# Mutating an antibody Fv against a ChrR cupin-like protein

The target was a ChrR Cupin-like domain-containing protein from Bacillales: MTRPEIEFTHFEEFEAEQIPGSTKGRTQRVISKDEETGDFVRVSEFPPGVDTSEEGVQVHDYWEELYIIEGSVIDLELNKEFTAGMVASRPPGMKHGPWKSPNGCKMFEVVYYK

The starting Fv, numbered sequentially along each chain, was: VH: QVQLVQSGAEVKKPGSSVKVSCKASGGAFRRRVISWVRQAPGQGLEWMGWISFVIQITNYAQKFQGRVIITADESSNTAYMELNSLKSEDTAVYYCAKLEHEPGLPSPFYNLLALDIWGQGTMVTVSS VL: DIVLTQTPLSLPVSLGDQASISCRSSQSLLYDDGNTYLHWYLQKPGQSPKLLIYKASKRASGVPDRFSGSGSGTDFTLKISRVEAEDLGVYFCSQSIHKSPITFGAGTKLELK

Structure prediction before any mutation:
Amino acid sequence: MTRPEIEFTHFEEFEAEQIPGSTKGRTQRVISKDEETGDFVRVSEFPPGVDTSEEGVQVHDYWEELYIIEGSVIDLELNKEFTAGMVASRPPGMKHGPWKSPNGCKMFEVVYYK
Amino acid sequence: QVQLVQSGAEVKKPGSSVKVSCKASGGAFRRRVISWVRQAPGQGLEWMGWISFVIQITNYAQKFQGRVIITADESSNTAYMELNSLKSEDTAVYYCAKLEHEPGLPSPFYNLLALDIWGQGTMVTVSS
Amino acid sequence: DIVLTQTPLSLPVSLGDQASISCRSSQSLLYDDGNTYLHWYLQKPGQSPKLLIYKASKRASGVPDRFSGSGSGTDFTLKISRVEAEDLGVYFCSQSIHKSPITFGAGTKLELK
Repeated sequence: MTRPEIEFTHFEEFEAEQIPGSTKGRTQRVISKDEETGDFVRVSEFPPGVDTSEEGVQVHDYWEELYIIEGSVIDLELNKEFTAGMVASRPPGMKHGPWKSPNGCKMFEVVYYK
Repeated sequence: QVQLVQSGAEVKKPGSSVKVSCKASGGAFRRRVISWVRQAPGQGLEWMGWISFVIQITNYAQKFQGRVIITADESSNTAYMELNSLKSEDTAVYYCAKLEHEPGLPSPFYNLLALDIWGQGTMVTVSS
Repeated sequence: DIVLTQTPLSLPVSLGDQASISCRSSQSLLYDDGNTYLHWYLQKPGQSPKLLIYKASKRASGVPDRFSGSGSGTDFTLKISRVEAEDLGVYFCSQSIHKSPITFGAGTKLELK
């Protein structure tokens, strides 16, 4: 098993990197990753002013669990703002986005494949 | 390690159809997306399209739009490529290939992925 | 569609030689996420293609370090530092940049003199 033990560690100690495929400056800090399955845990950020309209509505083949740590995102299809403390649980095939985040947003995310 | 095993060679007449199967077995098949690529004798490689098993969406190359139907049966881990209205220039080896696994990548970006595991190929010969 | 032009089309070598294969793209393959979406495949005689290099310079699992990829934008090179008999075959470059159909170069045949 390749995943290390990680006790409470401030998430900013993990290196920020650009999210693959994203063109809008969104970043992630991968906390833990299973190299065999591709399951991972990350903190992701929308920098202030992000607009992902050009990426369109997204659909993916994995489960995604989310908690908004701070800030907010606006779902442009639903025309609804989601703010800190809110959670989402997205099964494969669930449509979501595109997004705006005028003031930025940080999220805790768990991605897994069943 | 995932393996892709394709159905056997076929000889077809012009105007007919062919359906090639591609079964994934062994190992973890996490990125359940299969692409189809063909290679005519003495020629290069030509991408035809892909399908996601899990979310059941397809993307076809414009050249084949209307003639190709790609399907997937998640329960048997088998993808199929059907090519209709066959012509002699459709004589080729048809390969299935698995997209590389990029964790967290949503479907609009699947085209970005390389083809990391290939099936053995299926020769389809179209002649009168 | 993005056209990939490979040179040379045929590359005769002796075992132990260094080999260099070029791929030029009609459009930049650098994507806004900072990645370059050019890949290299080897098709040995009678076999299906095998991924060697992805995203211009990253070796696929199990690929020996004598293979290296380089380049950016539109001009790319695959190098083999010391050709071995198992390296003979046809090398294809491929691009997979977002919103374009996947295309392949015509191939470079690496063969013994």

All structures and binding effects here are model predictions, and experiments might show something different.

## Heavy-chain F29Y+E100Q

The first mutant added a hydroxyl to F29 in CDR-H1 and removed the charge from E100 in CDR-H3. Neither residue had been in steady contact with the target. Swapped into the starting design, F29Y+E100Q boosted predicted binding, and this mutant became the working design.

The new residues made no steady contact either. Elsewhere, heavy-chain H101 gained a hydrogen bond to target Y113, while heavy-chain R30 left target T37. The benefit may have come from repositioned loops, but neither mutation could be credited alone.

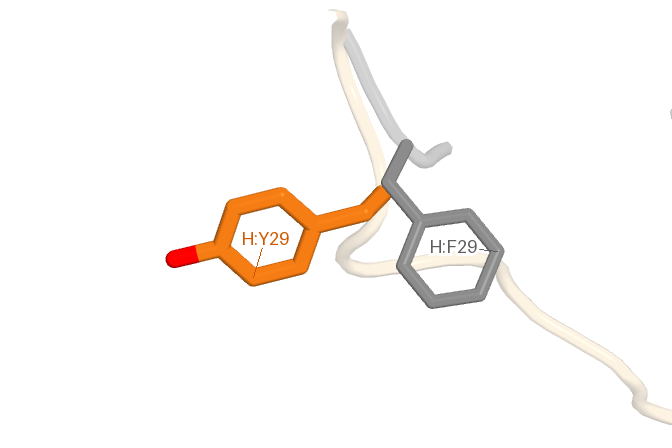
Heavy-chain F29Y, with the old side chain in gray and the new in orange; target residues, blue in these close-ups, are too distant to appear here. The close-ups each come from a single predicted structure, whose polar contacts are dashed; the description keeps to bonds found in a majority of the models.

## Light-chain D33N

In CDR-L1, D33 rested against target G21 and hydrogen-bonded to its backbone. With the neutral amide of D33N in its place, the mutant was predicted to bind about as tightly as the working design, and it was not kept.

N33 only grazed target Q18 and T23. Light-chain Y31 also lost contact with target G21, light-chain D32 its hydrogen bond to target Q18, and heavy-chain E102 its contact with target P20. These interactions apparently contributed little.

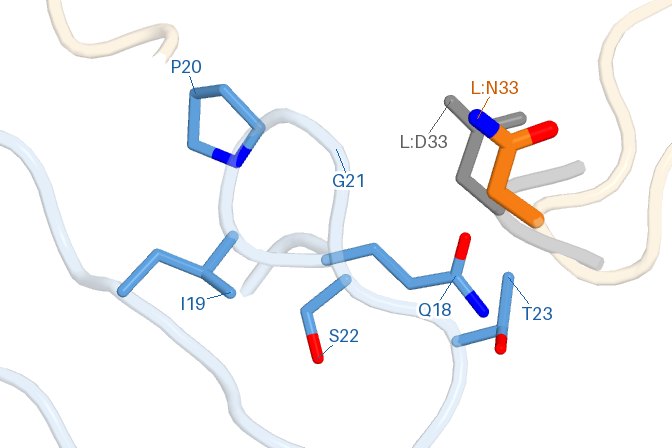
Light-chain D33N beside target residues Q18 through T23.

## Heavy-chain G104K + light-chain D33K

This mutant introduced two lysines. One replaced G104 in CDR-H3, whose backbone hydrogen-bonded to target Y62 and Y113, and the other replaced D33 beside target G21. The predicted verdict on G104K+D33K was weaker binding, so it was dropped.

The model could not place the antibody reliably, leaving no new contacts to interpret. Since D33 had already tolerated a substitution, suspicion fell on the glycine, where a long, charged side chain might crowd a close backbone approach.

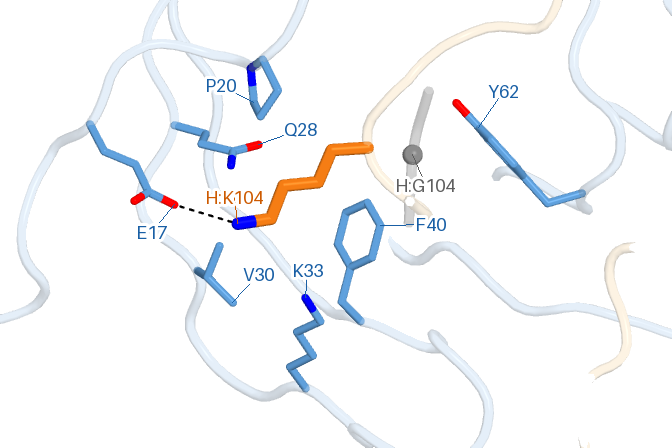
Heavy-chain G104K with target E17, P20, Q28, V30, K33, F40 and Y62.

## Heavy-chain Y110H + light-chain Y31S

Two tyrosines gave way to smaller polar residues. Heavy-chain Y110 had hydrogen-bonded to target D61, and light-chain Y31 had lain against target G21 and T23. Following Y110H+Y31S, the target was expected to be bound far more weakly than by the working design, and the pair was discarded.

No dependable binding geometry emerged. Serine cannot cover a loop as an aromatic ring does, and histidine is shorter and more polar than tyrosine, so either change could have mattered.

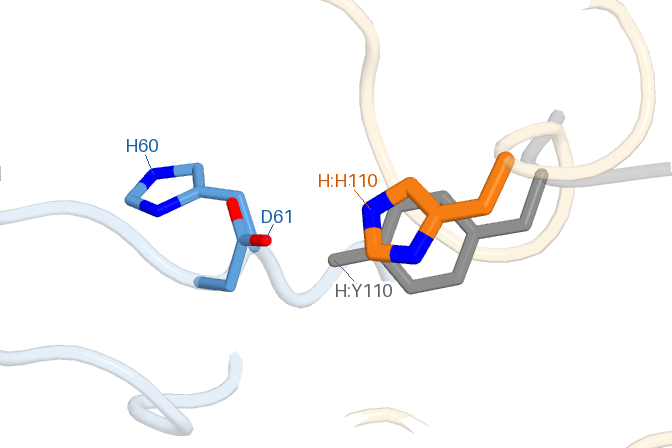
Heavy-chain Y110H near target H60 and D61.

## Heavy-chain P106R+F109P

Within CDR-H3, P106 touched target Q58, and F109 sat against target G21 and E55. P106R+F109P appeared to leave predicted affinity much lower, and the working design stayed as it was.

The modelled complex was too uncertain to read. A bulky positive residue at 106 may have fitted poorly, while proline at 109 both removed an aromatic surface and restricted the backbone. The two effects could not be separated.

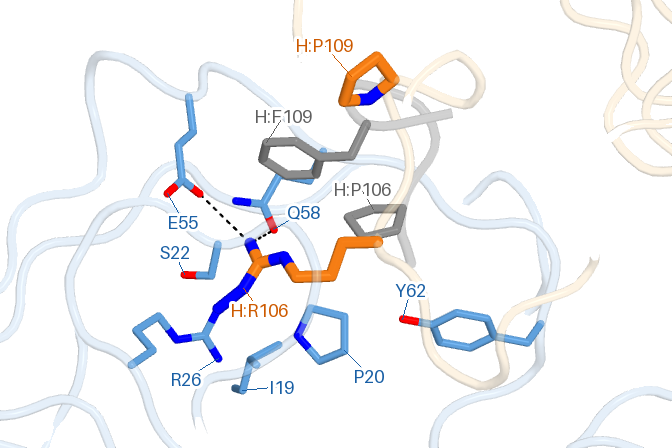
Heavy-chain P106R+F109P with target I19, P20, S22, R26, E55, Q58 and Y62.

## Heavy-chain G104L

Here the glycine whose backbone bonded to target Y62 and Y113 was changed alone, to a branched hydrophobic residue. Introduced into the working design, G104L impaired predicted binding and was not retained.

L104 nestled against target F40, R42, Y62 and V111, but the backbone hydrogen bonds disappeared, as did the bond from heavy-chain H101 to target Y113. Heavy-chain R30 picked up contacts with target T37 and Y113. The added packing probably could not repay the loss of the close approach that glycine allowed.

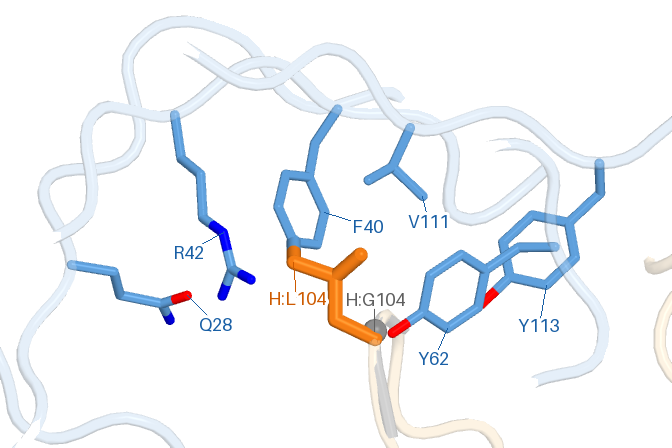
Heavy-chain G104L among target Q28, F40, R42, Y62, V111 and Y113.

## Heavy-chain R31W + light-chain D32Y

In the working design, heavy-chain R31 hydrogen-bonded to the backbone of target T37 and touched T37 and Y113. Light-chain D32 touched target T23 and bonded through its own backbone to target Q18. With both made aromatic, R31W+D32Y was modelled as about as tight a binder as the working design, and was set aside.

W31 had no lasting contact with the target, suggesting that the arginine was dispensable. Y32 reproduced the aspartate's interactions, which made sense for a hydrogen bond formed by the backbone.

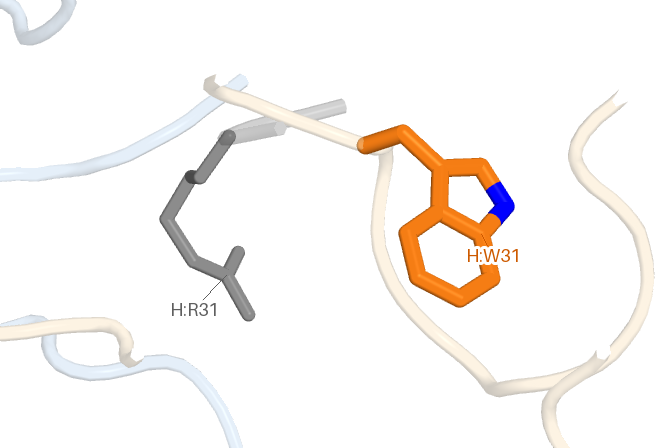
Heavy-chain R31W, with the old binder laid onto the new pose and no target residue near enough to draw.

## Heavy-chain R30K+Y110M

R30 now lay against target K114 and hydrogen-bonded to its backbone, while Y110 bonded to target D61. For R30K+Y110M, the computed call was no real difference in binding, so neither mutation was carried forward.

K30 had no stable target contact, M110 simply leaned on target D61, and heavy-chain H101 lost its bond to target Y113. Position 110 seemed able to manage without a hydrogen bond, at least with a sizeable hydrophobic side chain.

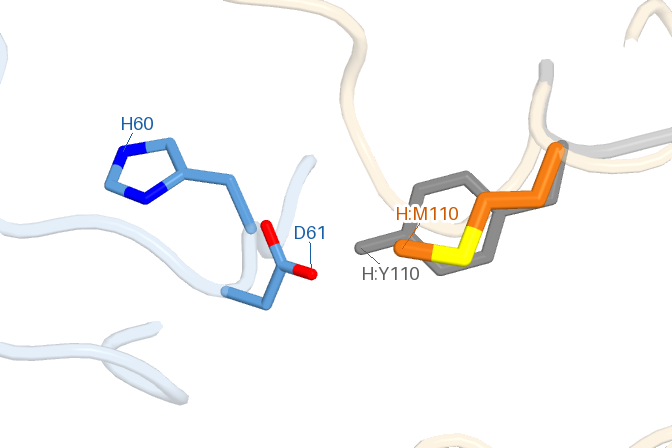
Heavy-chain Y110M next to target H60 and D61.

## Heavy-chain G104P+P106L

This pair moved a proline within CDR-H3, replacing the glycine bonded to target Y62 and Y113 and putting leucine where P106 met target Q58. After G104P+P106L, the target was predicted to be held less well, and the mutant was dropped.

Its placement on the target was unreliable. Proline lacks a backbone NH and cannot adopt many of glycine's conformations, so the result fitted a need for glycine at 104, though the leucine may have contributed.

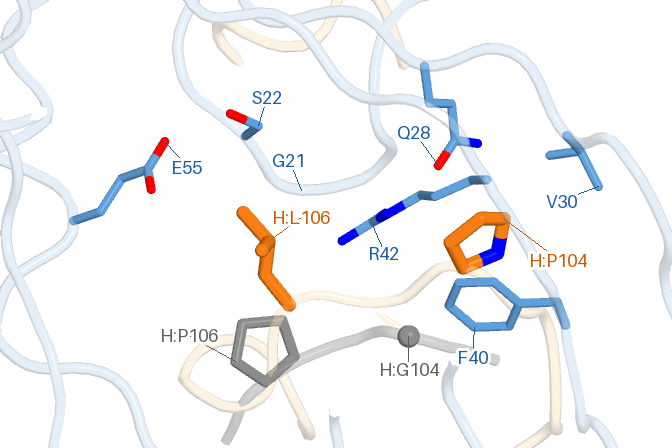
Heavy-chain G104P+P106L with target G21, S22, Q28, V30, F40, R42 and E55.

## Light-chain G34E

G34 in CDR-L1 only brushed target Q18. Adding an acidic side chain through G34E seemed to leave predicted affinity about where it was, and the glycine was kept.

E34 likewise skimmed target Q18, and light-chain D33 stopped resting on target G21. This position was probably too peripheral for the charge to matter.

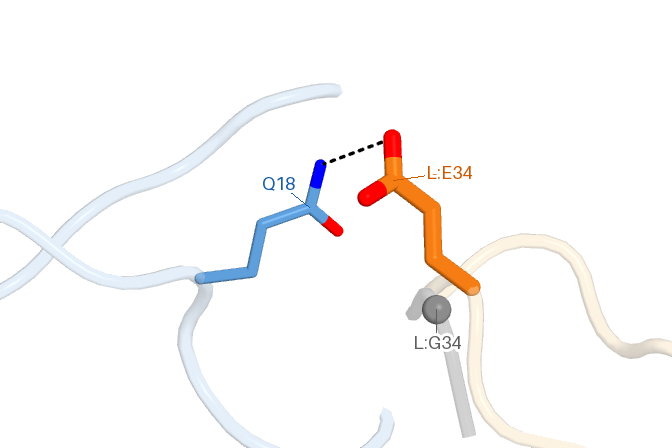
Light-chain G34E near target Q18.

## Heavy-chain Y110F + light-chain D33P

Y110F removed the hydroxyl from the tyrosine bonded to target D61, and D33P replaced the aspartate bonded to the backbone of target G21. Placed in the working design, the pair did not appreciably alter predicted binding and was not adopted.

F110 was only just in contact with target D61, and P33 settled against target Q18. Light-chain D32 shifted from target Q18 and T23 to target G21, hydrogen-bonding to its backbone. CDR-L1 appeared able to trade one set of contacts for another, and the Y110 hydrogen bond again looked optional.

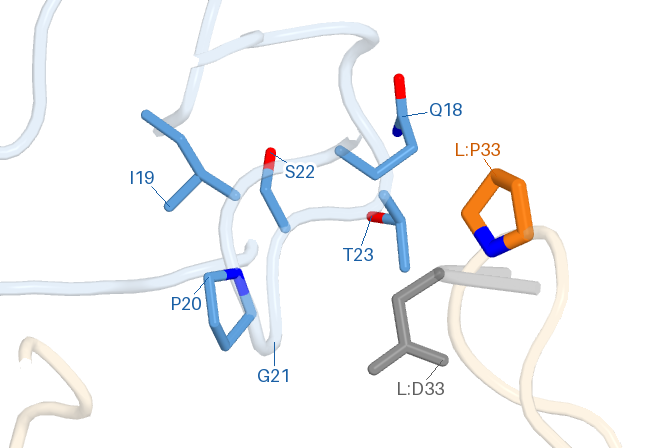
Light-chain D33P alongside target Q18 through T23.

## Heavy-chain F109Y

F109Y added a hydroxyl to the ring lying against target G21 and E55. The resulting antibody was predicted to bind about as tightly as the working design, which remained unchanged.

Y109 touched the same residues and gained no hydrogen bond. The shared aromatic ring presumably did the useful work.

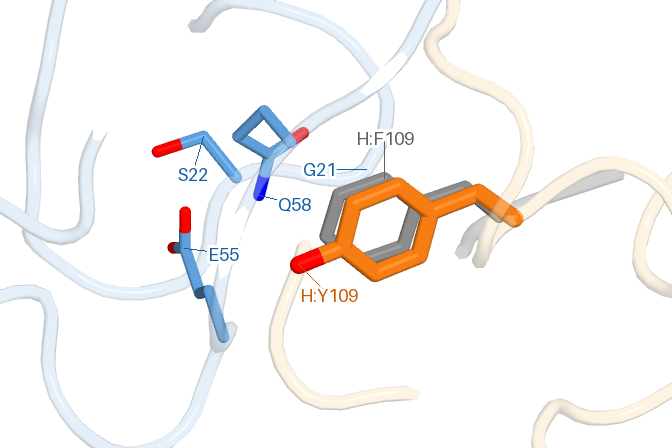
Heavy-chain F109Y with target G21, S22, E55 and Q58.

## Heavy-chain R30W+I55T

R30 contacted target K114, while I55 in CDR-H2 fitted against target H60, D61 and P92. The model's call on R30W+I55T was poorer binding, and the pair was rejected.

W30 made no consistent contact. T55 touched target D61 and G93 but no longer H60 or P92. Heavy-chain Y29 reached target E36 and T37, yet heavy-chain V54 left target D61, and heavy-chain R31 and H101 lost interactions with target Y113. Because the R30 contact had been lost harmlessly before, the smaller, more polar threonine was the likelier cause, although it was not tested alone.

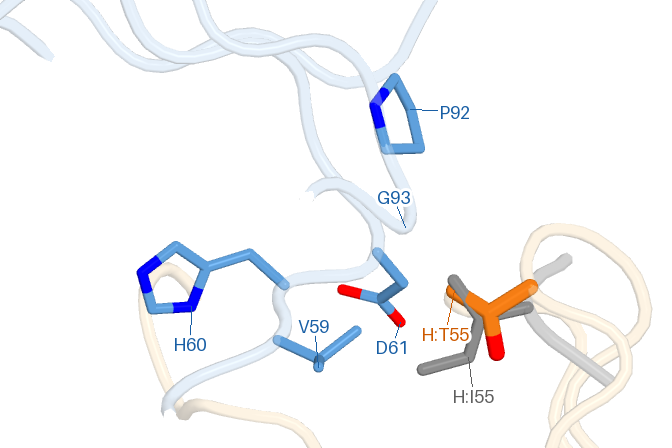
Heavy-chain I55T with target V59, H60, D61, P92 and G93.

## Heavy-chain S107A

S107 in CDR-H3 hydrogen-bonded to the backbone of target V59 through both its own backbone and its hydroxyl. Following S107A, the target was expected to be bound better, and the mutant became the working design.

A107 preserved the backbone pairing and packed its methyl group against V59. Burying a hydroxyl means stripping away its water, so a small nonpolar group may have suited this spot better despite the lost hydrogen bond.

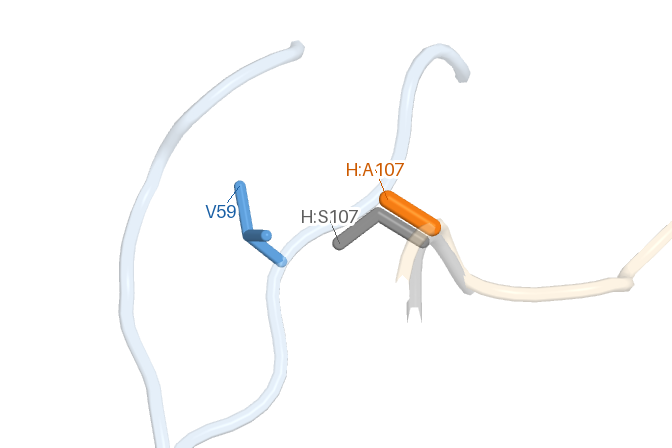
Heavy-chain S107A beside target V59.

## Heavy-chain H101F

H101 in CDR-H3 both touched and hydrogen-bonded to target Y113. H101F appeared to raise predicted affinity, and it joined the working design.

F101 gave up the hydrogen bond but lay against both Y113 and G38 of the target. A glycine in a strand leaves a flat patch exposed, and a larger, nonpolar ring plausibly covered it and the nearby tyrosine better than histidine had.

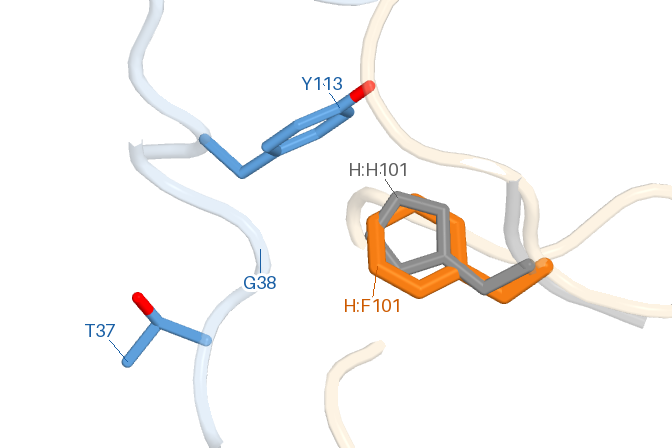
Heavy-chain H101F with target T37, G38 and Y113.

## Heavy-chain S52D+P106D

Aspartates replaced S52 in CDR-H2, which grazed target D61, and P106 in CDR-H3, which touched target Q58. Swapped into the working design, S52D+P106D strengthened predicted binding, and both were carried forward.

D106 rested on target H60 and hydrogen-bonded to target Y62, whose hydroxyl is a natural partner for a carboxylate. Heavy-chain F109 also reached target S22, and light-chain Y31 bonded to the backbone of target G21, while heavy-chain R31 left target Y113. D52 pressed against target D61, a like-charge pairing that would normally be unfavorable. The contacts therefore pointed toward D106, but no mutant isolated it.

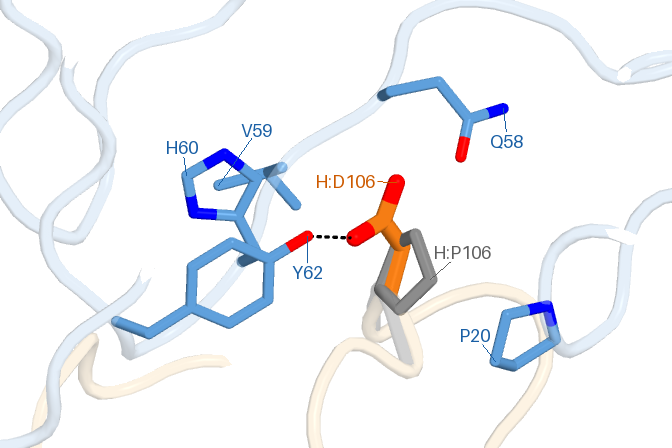
Heavy-chain P106D with target P20, Q58, V59, H60 and Y62.

## Heavy-chain I55H

I55 was by now tucked against target V59, H60, D61, P92 and G93. With histidine there, the mutant was predicted to be a far looser binder than the working design, and it was discarded.

The model found no convincing way to seat this antibody. A flat, polar ring probably could not fill the space between these target loops as isoleucine did, consistent with the earlier setback involving threonine.

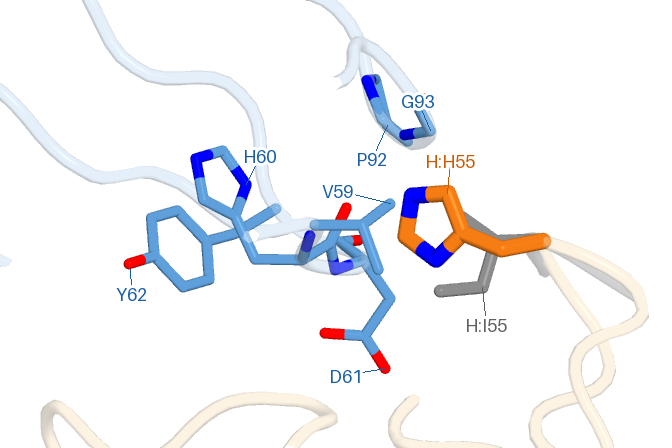
Heavy-chain I55H, laid onto the earlier design's pose, with target V59, H60, D61, Y62, P92 and G93.

## The final design and what the target wants

The best design combined heavy-chain F29Y+S52D+E100Q+H101F+P106D+S107A with the original light chain. It had a confidently modelled interface and was predicted to bind far better than the starting Fv.

Its sequence was: VH: QVQLVQSGAEVKKPGSSVKVSCKASGGAYRRRVISWVRQAPGQGLEWMGWIDFVIQITNYAQKFQGRVIITADESSNTAYMELNSLKSEDTAVYYCAKLQFEPGLDAPFYNLLALDIWGQGTMVTVSS VL: DIVLTQTPLSLPVSLGDQASISCRSSQSLLYDDGNTYLHWYLQKPGQSPKLLIYKASKRASGVPDRFSGSGSGTDFTLKISRVEAEDLGVYFCSQSIHKSPITFGAGTKLELK

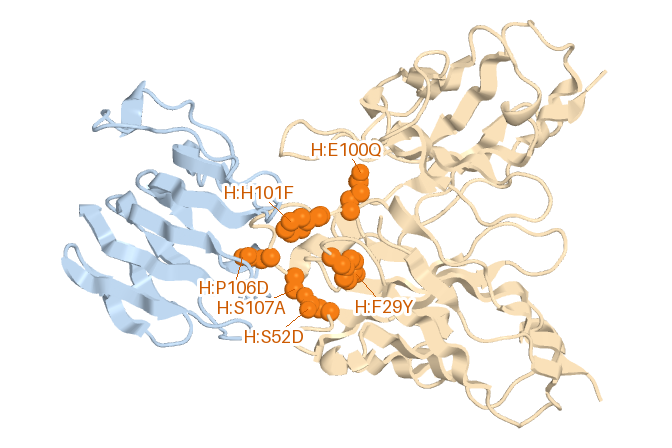
The whole final complex, with the target in pale blue, the binder in pale orange and side chains that differ from the start as orange spheres.

The predictions favored an interface carried by the heavy chain. In CDR-H3, that meant a nonpolar ring at 101 over target G38 and Y113, glycine at 104 for backbone bonds to target Y62 and Y113, and alanine at 107 against target V59. Aspartate at 106 suited target H60 and Y62, though it arrived together with D52. Position 109 accepted phenylalanine or tyrosine, and 110 accepted tyrosine, phenylalanine or methionine. In CDR-H2, the predictions favored the branched, hydrophobic I55 between target H60 and P92.

Heavy-chain V54, P103 and L105 added nonpolar contacts with target P92, F40 and P20, respectively, but were never varied. Light-chain Y31 on the target's G21–T23 loop looked worth keeping, on the evidence of a paired mutant. Light-chain positions 32 to 34 and heavy-chain positions 30 and 31 were more forgiving.

The clearest things to avoid were a side chain at heavy-chain 104 and a polar residue at heavy-chain 55. More tentatively, the predictions disfavored arginine or leucine at heavy-chain 106, proline at 109 and histidine at 110, each seen only alongside another mutation. Overall, they favored keeping the CDR-H3 backbone hydrogen bonds and surrounding them with well-fitted, mostly nonpolar side chains.